The target is methionine--tRNA ligase from Gammaproteobacteria, the enzyme that loads methionine onto its tRNA; the sequence here may be just one domain. The site, approached by an antibody Fv, is a highly charged surface of loops and adjoining strand and helix.

Target: MRIIVMSNKITIDDFLKIDLRIGKIIGAKAVEDSRKMIELKVDIGEETRTVFAGIKKSYQPESLVDKLVVVITNLEPREMKFGTSDGMILAAQDEEVVILQPEKNIKPGSKIS

Starting Fv: VH: QVQLQESGPGLVAPSQSLSITCTVSGFSLTSYAVNWVRQPPGKGLEWLGMIEIYGDAYYNSALKSRLSISKDNSKSQVFLKMNSLHTDDTARYYCARSVNNALGYWGQGTTLTVSS VL: DIVLTQSPASLSASVGETVTITCRASGNIPFDLAWYQQKQGKSPQLLVYYANRLADGVPSRFSGSGSGTQYSLKINSLQPEDFGSYYCQHKDYGSSTFGGGTKLEIK

Here is the predicted structure of the unmutated complex.
Amino acid sequence: MRIIVMSNKITIDDFLKIDLRIGKIIGAKAVEDSRKMIELKVDIGEETRTVFAGIKKSYQPESLVDKLVVVITNLEPREMKFGTSDGMILAAQDEEVVILQPEKNIKPGSKIS
Amino acid sequence: QVQLQESGPGLVAPSQSLSITCTVSGFSLTSYAVNWVRQPPGKGLEWLGMIEIYGDAYYNSALKSRLSISKDNSKSQVFLKMNSLHTDDTARYYCARSVNNALGYWGQGTTLTVSS
Amino acid sequence: DIVLTQSPASLSASVGETVTITCRASGNIPFDLAWYQQKQGKSPQLLVYYANRLADGVPSRFSGSGSGTQYSLKINSLQPEDFGSYYCQHKDYGSSTFGGGTKLEIK
């Protein structure tokens, strides 16, 4: 018997839909028409992506270059007035927004599971 | 516009070496990886390897001992070298650019015939 | 190393029919699968990436589906321009493999 239940829990198959990889920020600039957004150029191994991240209140753009980050690489591109965002970097938030990084150095494009 | 174009020798004798050049335009080799794929006449596609933005190359494990991939970023060129050619290496050779974990842009391919 | 088994190897169909081509992976490759069309004498062209996303310019009669080890490409309302060969591909960082191909012929 298959029961359809509305639940907060997801399956392992749901999680496996997400393609997470290590990225390296290779360029960053503030978005002048946005109080929150920084435009990032992110190396995800085989390509460079443009990603807009709402981290401006917590980061100066030049401090971000060369940082390793966690990237969702298979989101549908998101159109914004200031450009297209193709991916998402992960961050945690309390009073500050804090980007997530690998604990040790690892090459850009490494898959996360 | 993104373009890739292969050029190579066309005909090579067995035991010799192959050198094929992929010339790209419309994108930077410092921003995208380039892959090599071949197709023997009447047969399927075979991935040979790729070179990523920092110049590290990766190879099909079955062919790794005979392959070398390199690039010149300033000339927008990627190079495939294959040693110790056999008649089985007769194929059309393509270069293709990575995008979205797939090969979104392909060259026209160039034919290599290995014959004595 | 992942092996992709594509079926059928060849398929004949009439214009207007719906066809399905399958690609089975030797291990779990969650959504890391692409589909390509190759017309005779031409380079391959990307149809589908991430298992179910259409590449730019691909008609909506094409669709990809599947998960885990089982993937499919469906062509609704087959058109004369759809005959040719179709390949699935799994690409991981620094490695890749193609399926053996499916030749689609018009009856």

All effects on binding are estimated from computed structures, and none has been checked by experiment. Numbering is sequential along each chain and follows no antibody scheme.

In the starting model, target Glu46 is surrounded by heavy Ala33, Met50 and Ser98 and light Lys91 and Tyr93, while CDR-L1 lies against target Leu16 and Lys17. Each mutant is built on the running best and compared with it.

The first mutant changes heavy serine 31 to leucine, heavy isoleucine 53 to aspartate, light lysine 91 to asparagine and light tyrosine 93 to serine. It ranks far worse than the start and has no reliable pose. Losing the salt bridge from light Lys91 to target Glu46 and placing an acid beside target Asp43 are plausible costs, though neither is isolated.

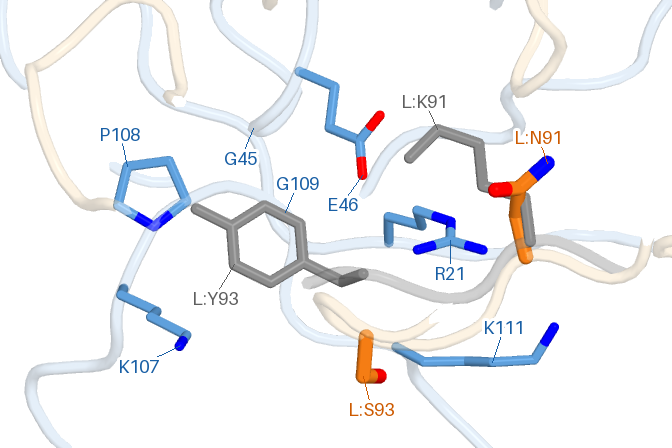
Light tyrosine 93 to serine and lysine 91 to asparagine, overlaid on the earlier pose near target Glu46 and Lys107, with old side chains gray, new ones orange and target residues blue. Throughout, dashed lines are the polar contacts of just the one model drawn; the text counts only contacts that most of the models share.

Changing heavy alanine 33 to serine is predicted to be very harmful. The alanine, in CDR-H1, rests against target Glu46, and their backbones share a hydrogen bond. The mutant cannot be placed with confidence, suggesting that this spot has little tolerance for an added hydroxyl.

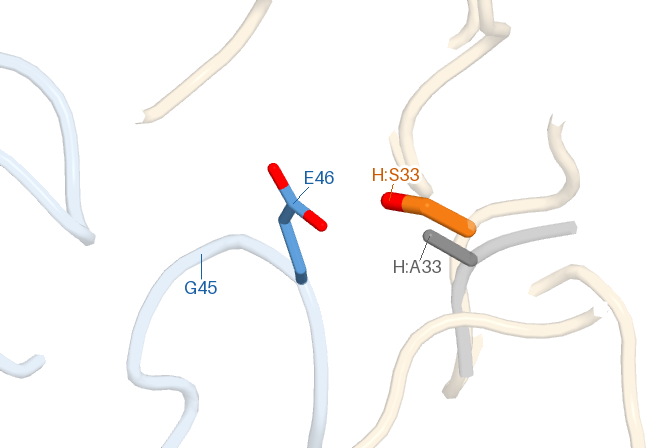
Heavy alanine 33 to serine, beside target Gly45 and Glu46.

Heavy serine 98 to threonine with light lysine 91 to asparagine gives a much poorer predicted binder. Both original residues engage target Glu46, the serine by a hydrogen bond and the lysine by a salt bridge. No dependable pose emerges, but asparagine lacks the charge, and threonine's extra methyl may crowd the glutamate.

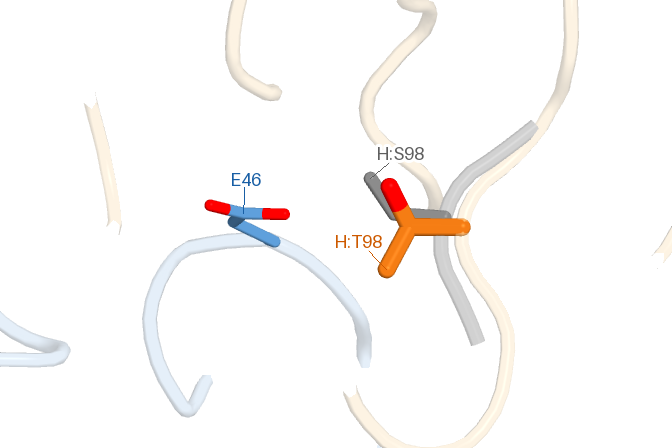
Heavy serine 98 to threonine, overlaid on the earlier pose at target Glu46.

The next mutant combines heavy serine 31 to glycine, heavy serine 98 to tryptophan, light phenylalanine 31 to tyrosine and light tyrosine 50 to leucine. Predicted affinity is far lower, and the binding geometry is uncertain. Tryptophan may not fit where heavy Ser98 meets target Glu46, although any of the four substitutions could contribute.

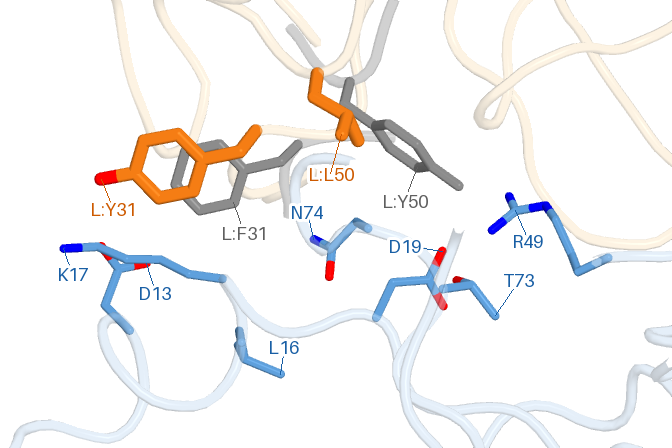
Light phenylalanine 31 to tyrosine and tyrosine 50 to leucine, near target Leu16, Lys17 and Asn74.

Pairing heavy serine 98 to threonine with light proline 30 to threonine also ranks far worse. The proline lies against target Leu16 and may stiffen CDR-L1. With no trustworthy pose the cause stays open, though suspicion falls on heavy Thr98, now shared by two poor mutants.

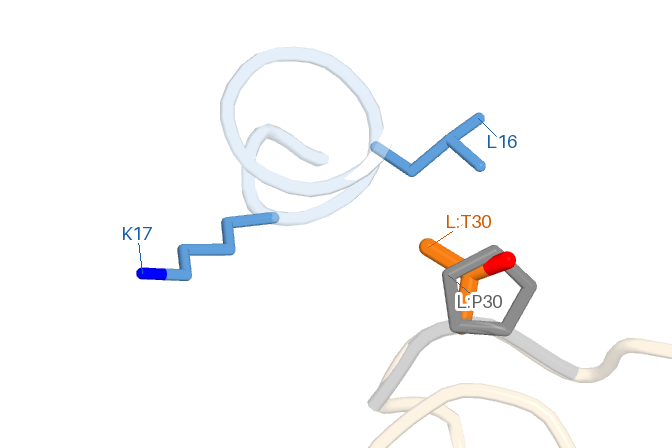
Light proline 30 to threonine, superimposed on the earlier pose by target Leu16 and Lys17.

Heavy tyrosine 32 to threonine is predicted to be harmless, ranking about level with the start. The ring's packing against target Glu47 gives way to a hydrogen bond with the backbone of target Glu46, and light Tyr93 loses touch with target Gly109. The trade appears even, and the start remains the running best.

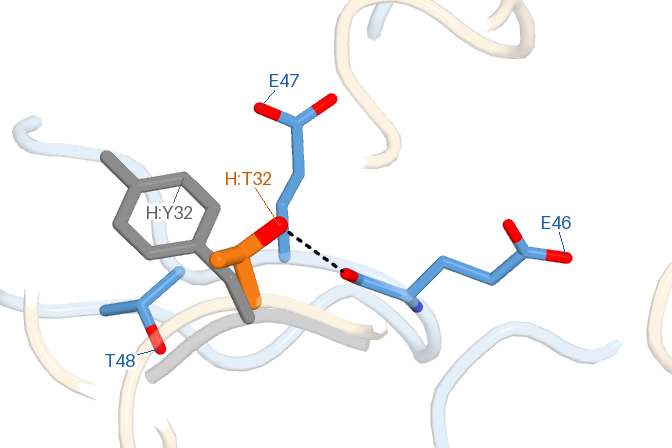
Heavy tyrosine 32 to threonine, alongside target Glu46, Glu47 and Thr48.

With heavy valine 99 to leucine and light lysine 91 to arginine, predicted affinity is lower. The valine only grazes target Glu47, whereas the lysine pairs with target Glu46. Arginine keeps the charge, so its broader tip may fit less well, but the pose is uncertain and the leucine could also be responsible.

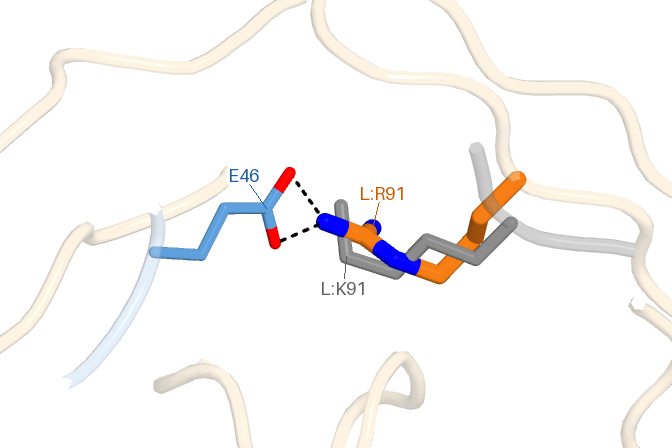
Light lysine 91 to arginine, at target Glu46.

A mutant carrying heavy isoleucine 53 to leucine and heavy valine 99 to isoleucine ranks better and becomes the running best. Heavy Ile53 in CDR-H2 touches target Asp43, while leucine also reaches target Glu46 and Glu47. Heavy position 99 stays marginal, and light Tyr93 loses its contact with target Gly109. Leucine's branch, farther from the backbone, may fit better along the glutamates, though the two substitutions are not tested separately.

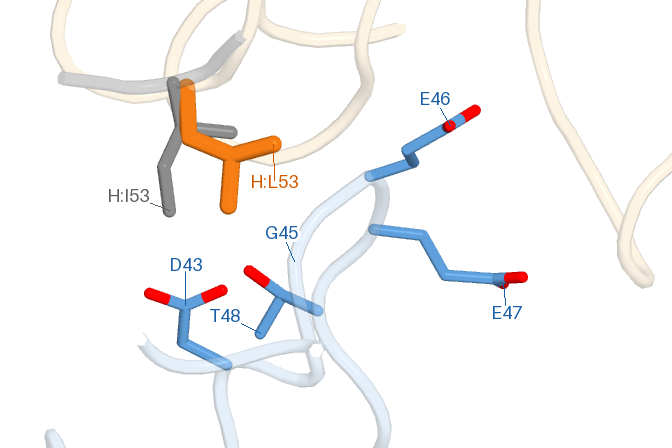
Heavy isoleucine 53 to leucine, with target Asp43, Glu46 and Glu47.

Heavy serine 98 to glycine plus heavy asparagine 101 to lysine makes a poorer predicted binder. Glycine gives up the hydrogen bond and packing with target Glu46. Where the asparagine only skims target Arg21, lysine gains a salt bridge to target Asp19 but presses against that like-charged arginine. The new bridge apparently cannot cover these costs.

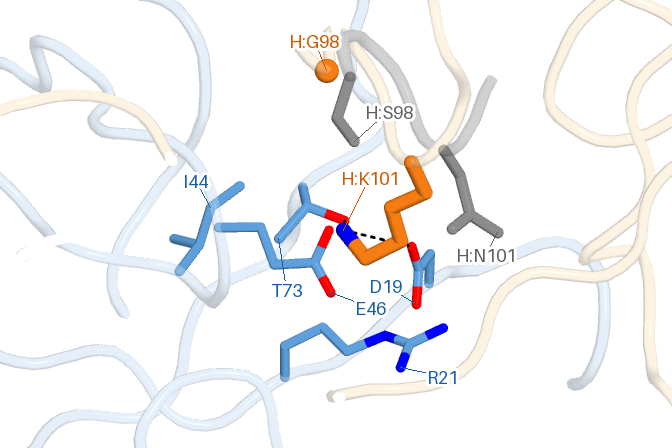
Heavy asparagine 101 to lysine and serine 98 to glycine, among target Asp19, Arg21 and Glu46.

Substituting heavy asparagine 100 to threonine and light tyrosine 93 to serine lowers predicted affinity sharply. The asparagine hydrogen-bonds to target Arg49 and, through its backbone, to target Glu47; the tyrosine covers target Gly45, Glu46 and Lys107. The shorter replacements may fall short of these partners, but there is no reliable pose to show it.

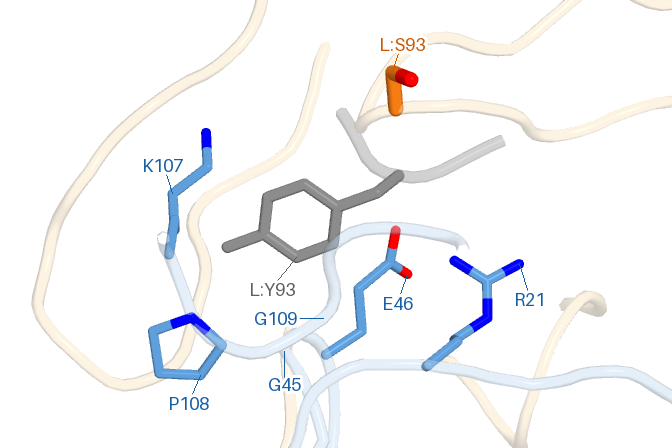
Light tyrosine 93 to serine, overlaid on the earlier pose near target Gly45, Glu46 and Lys107.

Together, heavy glutamate 52 to arginine and heavy alanine 57 to threonine are predicted to be helpful, and both are carried forward. The glutamate hardly reaches target Gly45, whereas arginine lies against it and hydrogen-bonds to the backbone of target Pro108. Heavy position 57 makes no lasting contact either way, so the charge reversal near an acidic stretch is the likelier cause. Elsewhere, light Asp32 gains a salt bridge to target Arg21, and light Tyr50 picks up target Asp19 and Thr73. Heavy Tyr54 loses its hold on target Asp43, as does light Tyr93 on target Gly45.

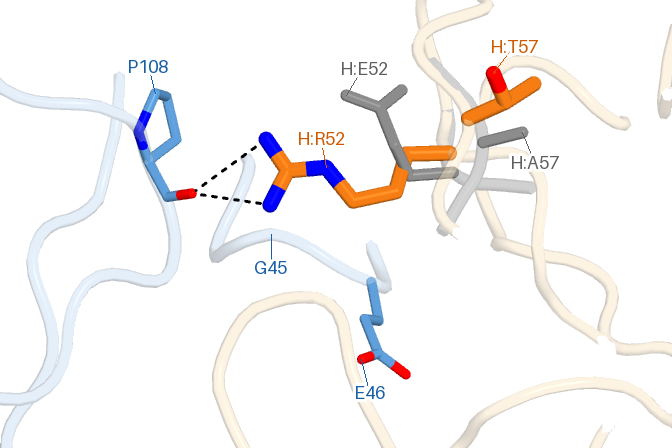
Heavy glutamate 52 to arginine and alanine 57 to threonine, with target Gly45, Glu46 and Pro108.

Heavy leucine 53 to alanine with light phenylalanine 31 to leucine ranks far worse. Heavy Leu53 spans target Asp43, Glu46 and Glu47, and light Phe31 leans on target Leu16 and Lys17. Shrinking both probably removes packing from two separate patches, and the model no longer settles on a pose.

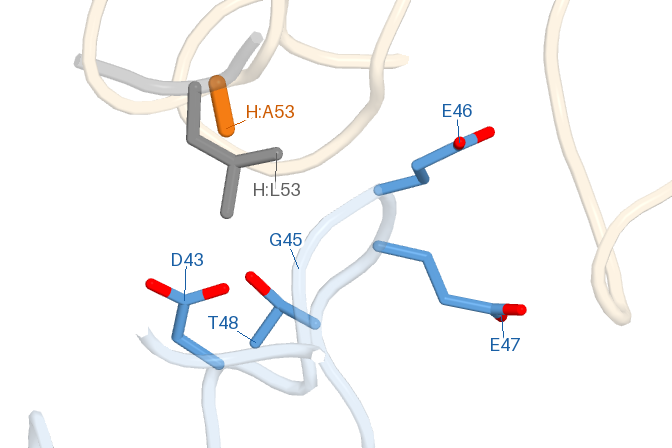
Heavy leucine 53 to alanine, superimposed on the earlier pose beside target Asp43, Glu46 and Glu47.

On changing heavy tyrosine 54 to aspartate, predicted affinity is higher, giving a new running best. By now the tyrosine only brushes target Ile26 and Asp43. Aspartate puts a like charge near target Asp43, which alone would not explain a gain. However, heavy Arg52 exchanges its earlier contacts for a salt bridge with target Asp43 and a hydrogen bond to the backbone of target Gly45, so the new aspartate may help by repositioning it. Heavy Asn101 also gains packing against target Arg21, while heavy Leu53 slips off target Glu47.

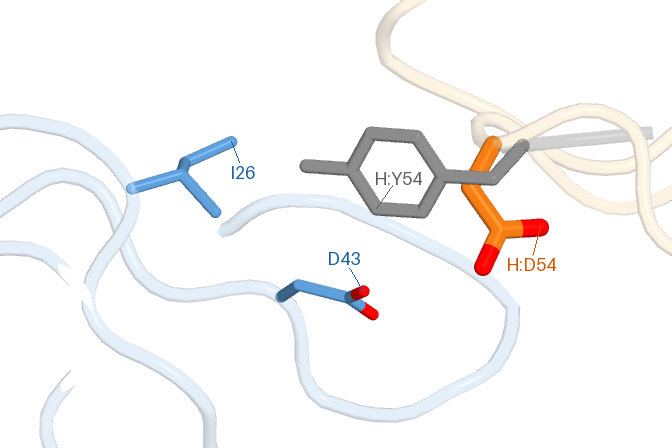
Heavy tyrosine 54 to aspartate, near target Ile26 and Asp43.

Another mutant takes heavy arginine 52 to leucine, heavy tyrosine 58 to threonine, heavy serine 98 to arginine and light tyrosine 50 to glutamine. It is a far poorer predicted binder, with no convincing placement. Heavy Tyr58 scarcely meets target Lys107, but the other three have more to lose. Heavy Arg52 pairs with target Asp43, heavy Ser98 holds target Glu46, and light Tyr50 now contacts target Leu16 through Asp19 as well as Lys111. Their shares of the loss cannot be separated.

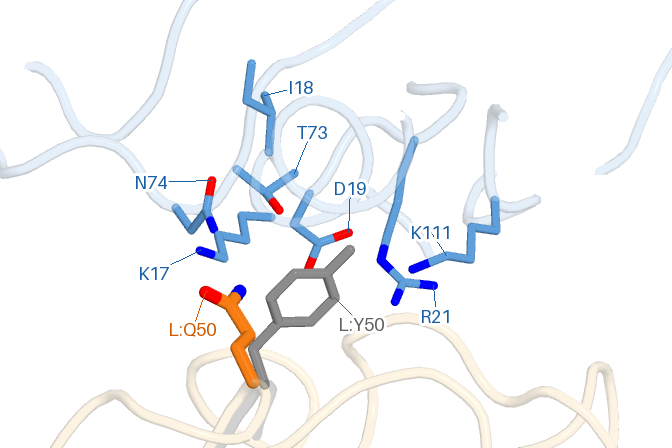
Light tyrosine 50 to glutamine, overlaid on the earlier pose near target Lys17, Asp19 and Lys111.

Combining heavy isoleucine 99 to tyrosine, light phenylalanine 31 to tyrosine, light tyrosine 50 to histidine and light tyrosine 93 to asparagine ranks better, and all four are kept. Light Tyr31 preserves the ring's packing against target Asp13, Leu16 and Lys17 and adds a hydrogen bond to that aspartate. Light His50 stays against target Asp19 but hydrogen-bonds to target Asn74 and the Lys17 backbone instead of Lys111 and the Leu16 backbone. Light Asn93 retains the tyrosine's current contacts with target Gly109 and the Pro108 backbone while releasing Lys107. Heavy Tyr99 remains peripheral.

Around these, light Asp92 gains a salt bridge to target Arg21 as heavy Asn101 leaves it, and heavy Arg52 and Leu53 regain packing against target Gly45 and Glu47, respectively. Better polar matching by the light chain may explain the gain, but no single substitution can be credited.

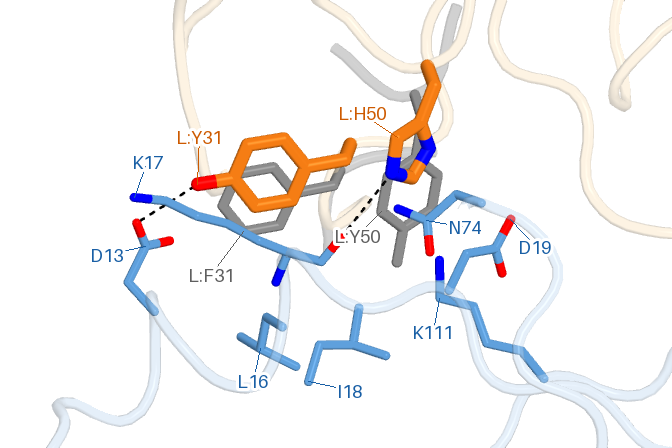
Light tyrosine 50 to histidine and phenylalanine 31 to tyrosine, with target Asp13, Lys17, Asp19 and Asn74.

This mutant is the best design overall, ranking far better than the start with a confidently predicted interface. It carries heavy Arg52, Leu53, Asp54, Thr57 and Tyr99, and light Tyr31, His50 and Asn93.

Final Fv: VH: QVQLQESGPGLVAPSQSLSITCTVSGFSLTSYAVNWVRQPPGKGLEWLGMIRLDGDTYYNSALKSRLSISKDNSKSQVFLKMNSLHTDDTARYYCARSYNNALGYWGQGTTLTVSS VL: DIVLTQSPASLSASVGETVTITCRASGNIPYDLAWYQQKQGKSPQLLVYHANRLADGVPSRFSGSGSGTQYSLKINSLQPEDFGSYYCQHKDNGSSTFGGGTKLEIK

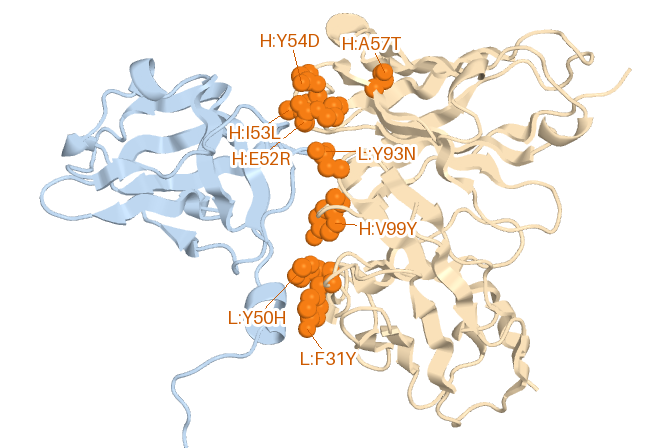
The whole final complex, with the target pale blue, the binder pale orange and side chains that differ from the start as orange spheres.

The predictions favor, above all, leaving the surroundings of target Glu46 intact: alanine at heavy 33, a small hydrogen-bonding serine at heavy 98 and lysine at light 91. Every mutant altering one of these ranks lower, although only heavy 33 is tested alone. Heavy Ser31 and Asn100 extend the hydrogen bonding along target Glu47 to Arg49. Near target Asp43, the favored arrangement is a positive arginine at heavy 52, a hydrophobic leucine at heavy 53 and, in their company, aspartate at heavy 54.

On the light chain, the predictions favor an aromatic ring at position 31 against the target helix, hydrogen-bonding side chains at 50 and 93, and acids at 32 and 92 facing target Arg21. Heavy 32 and 99 appear to tolerate change. The things to avoid are added bulk or lost positive charge around target Glu46, and trimming the packing side chains at heavy 53 and light 31 together.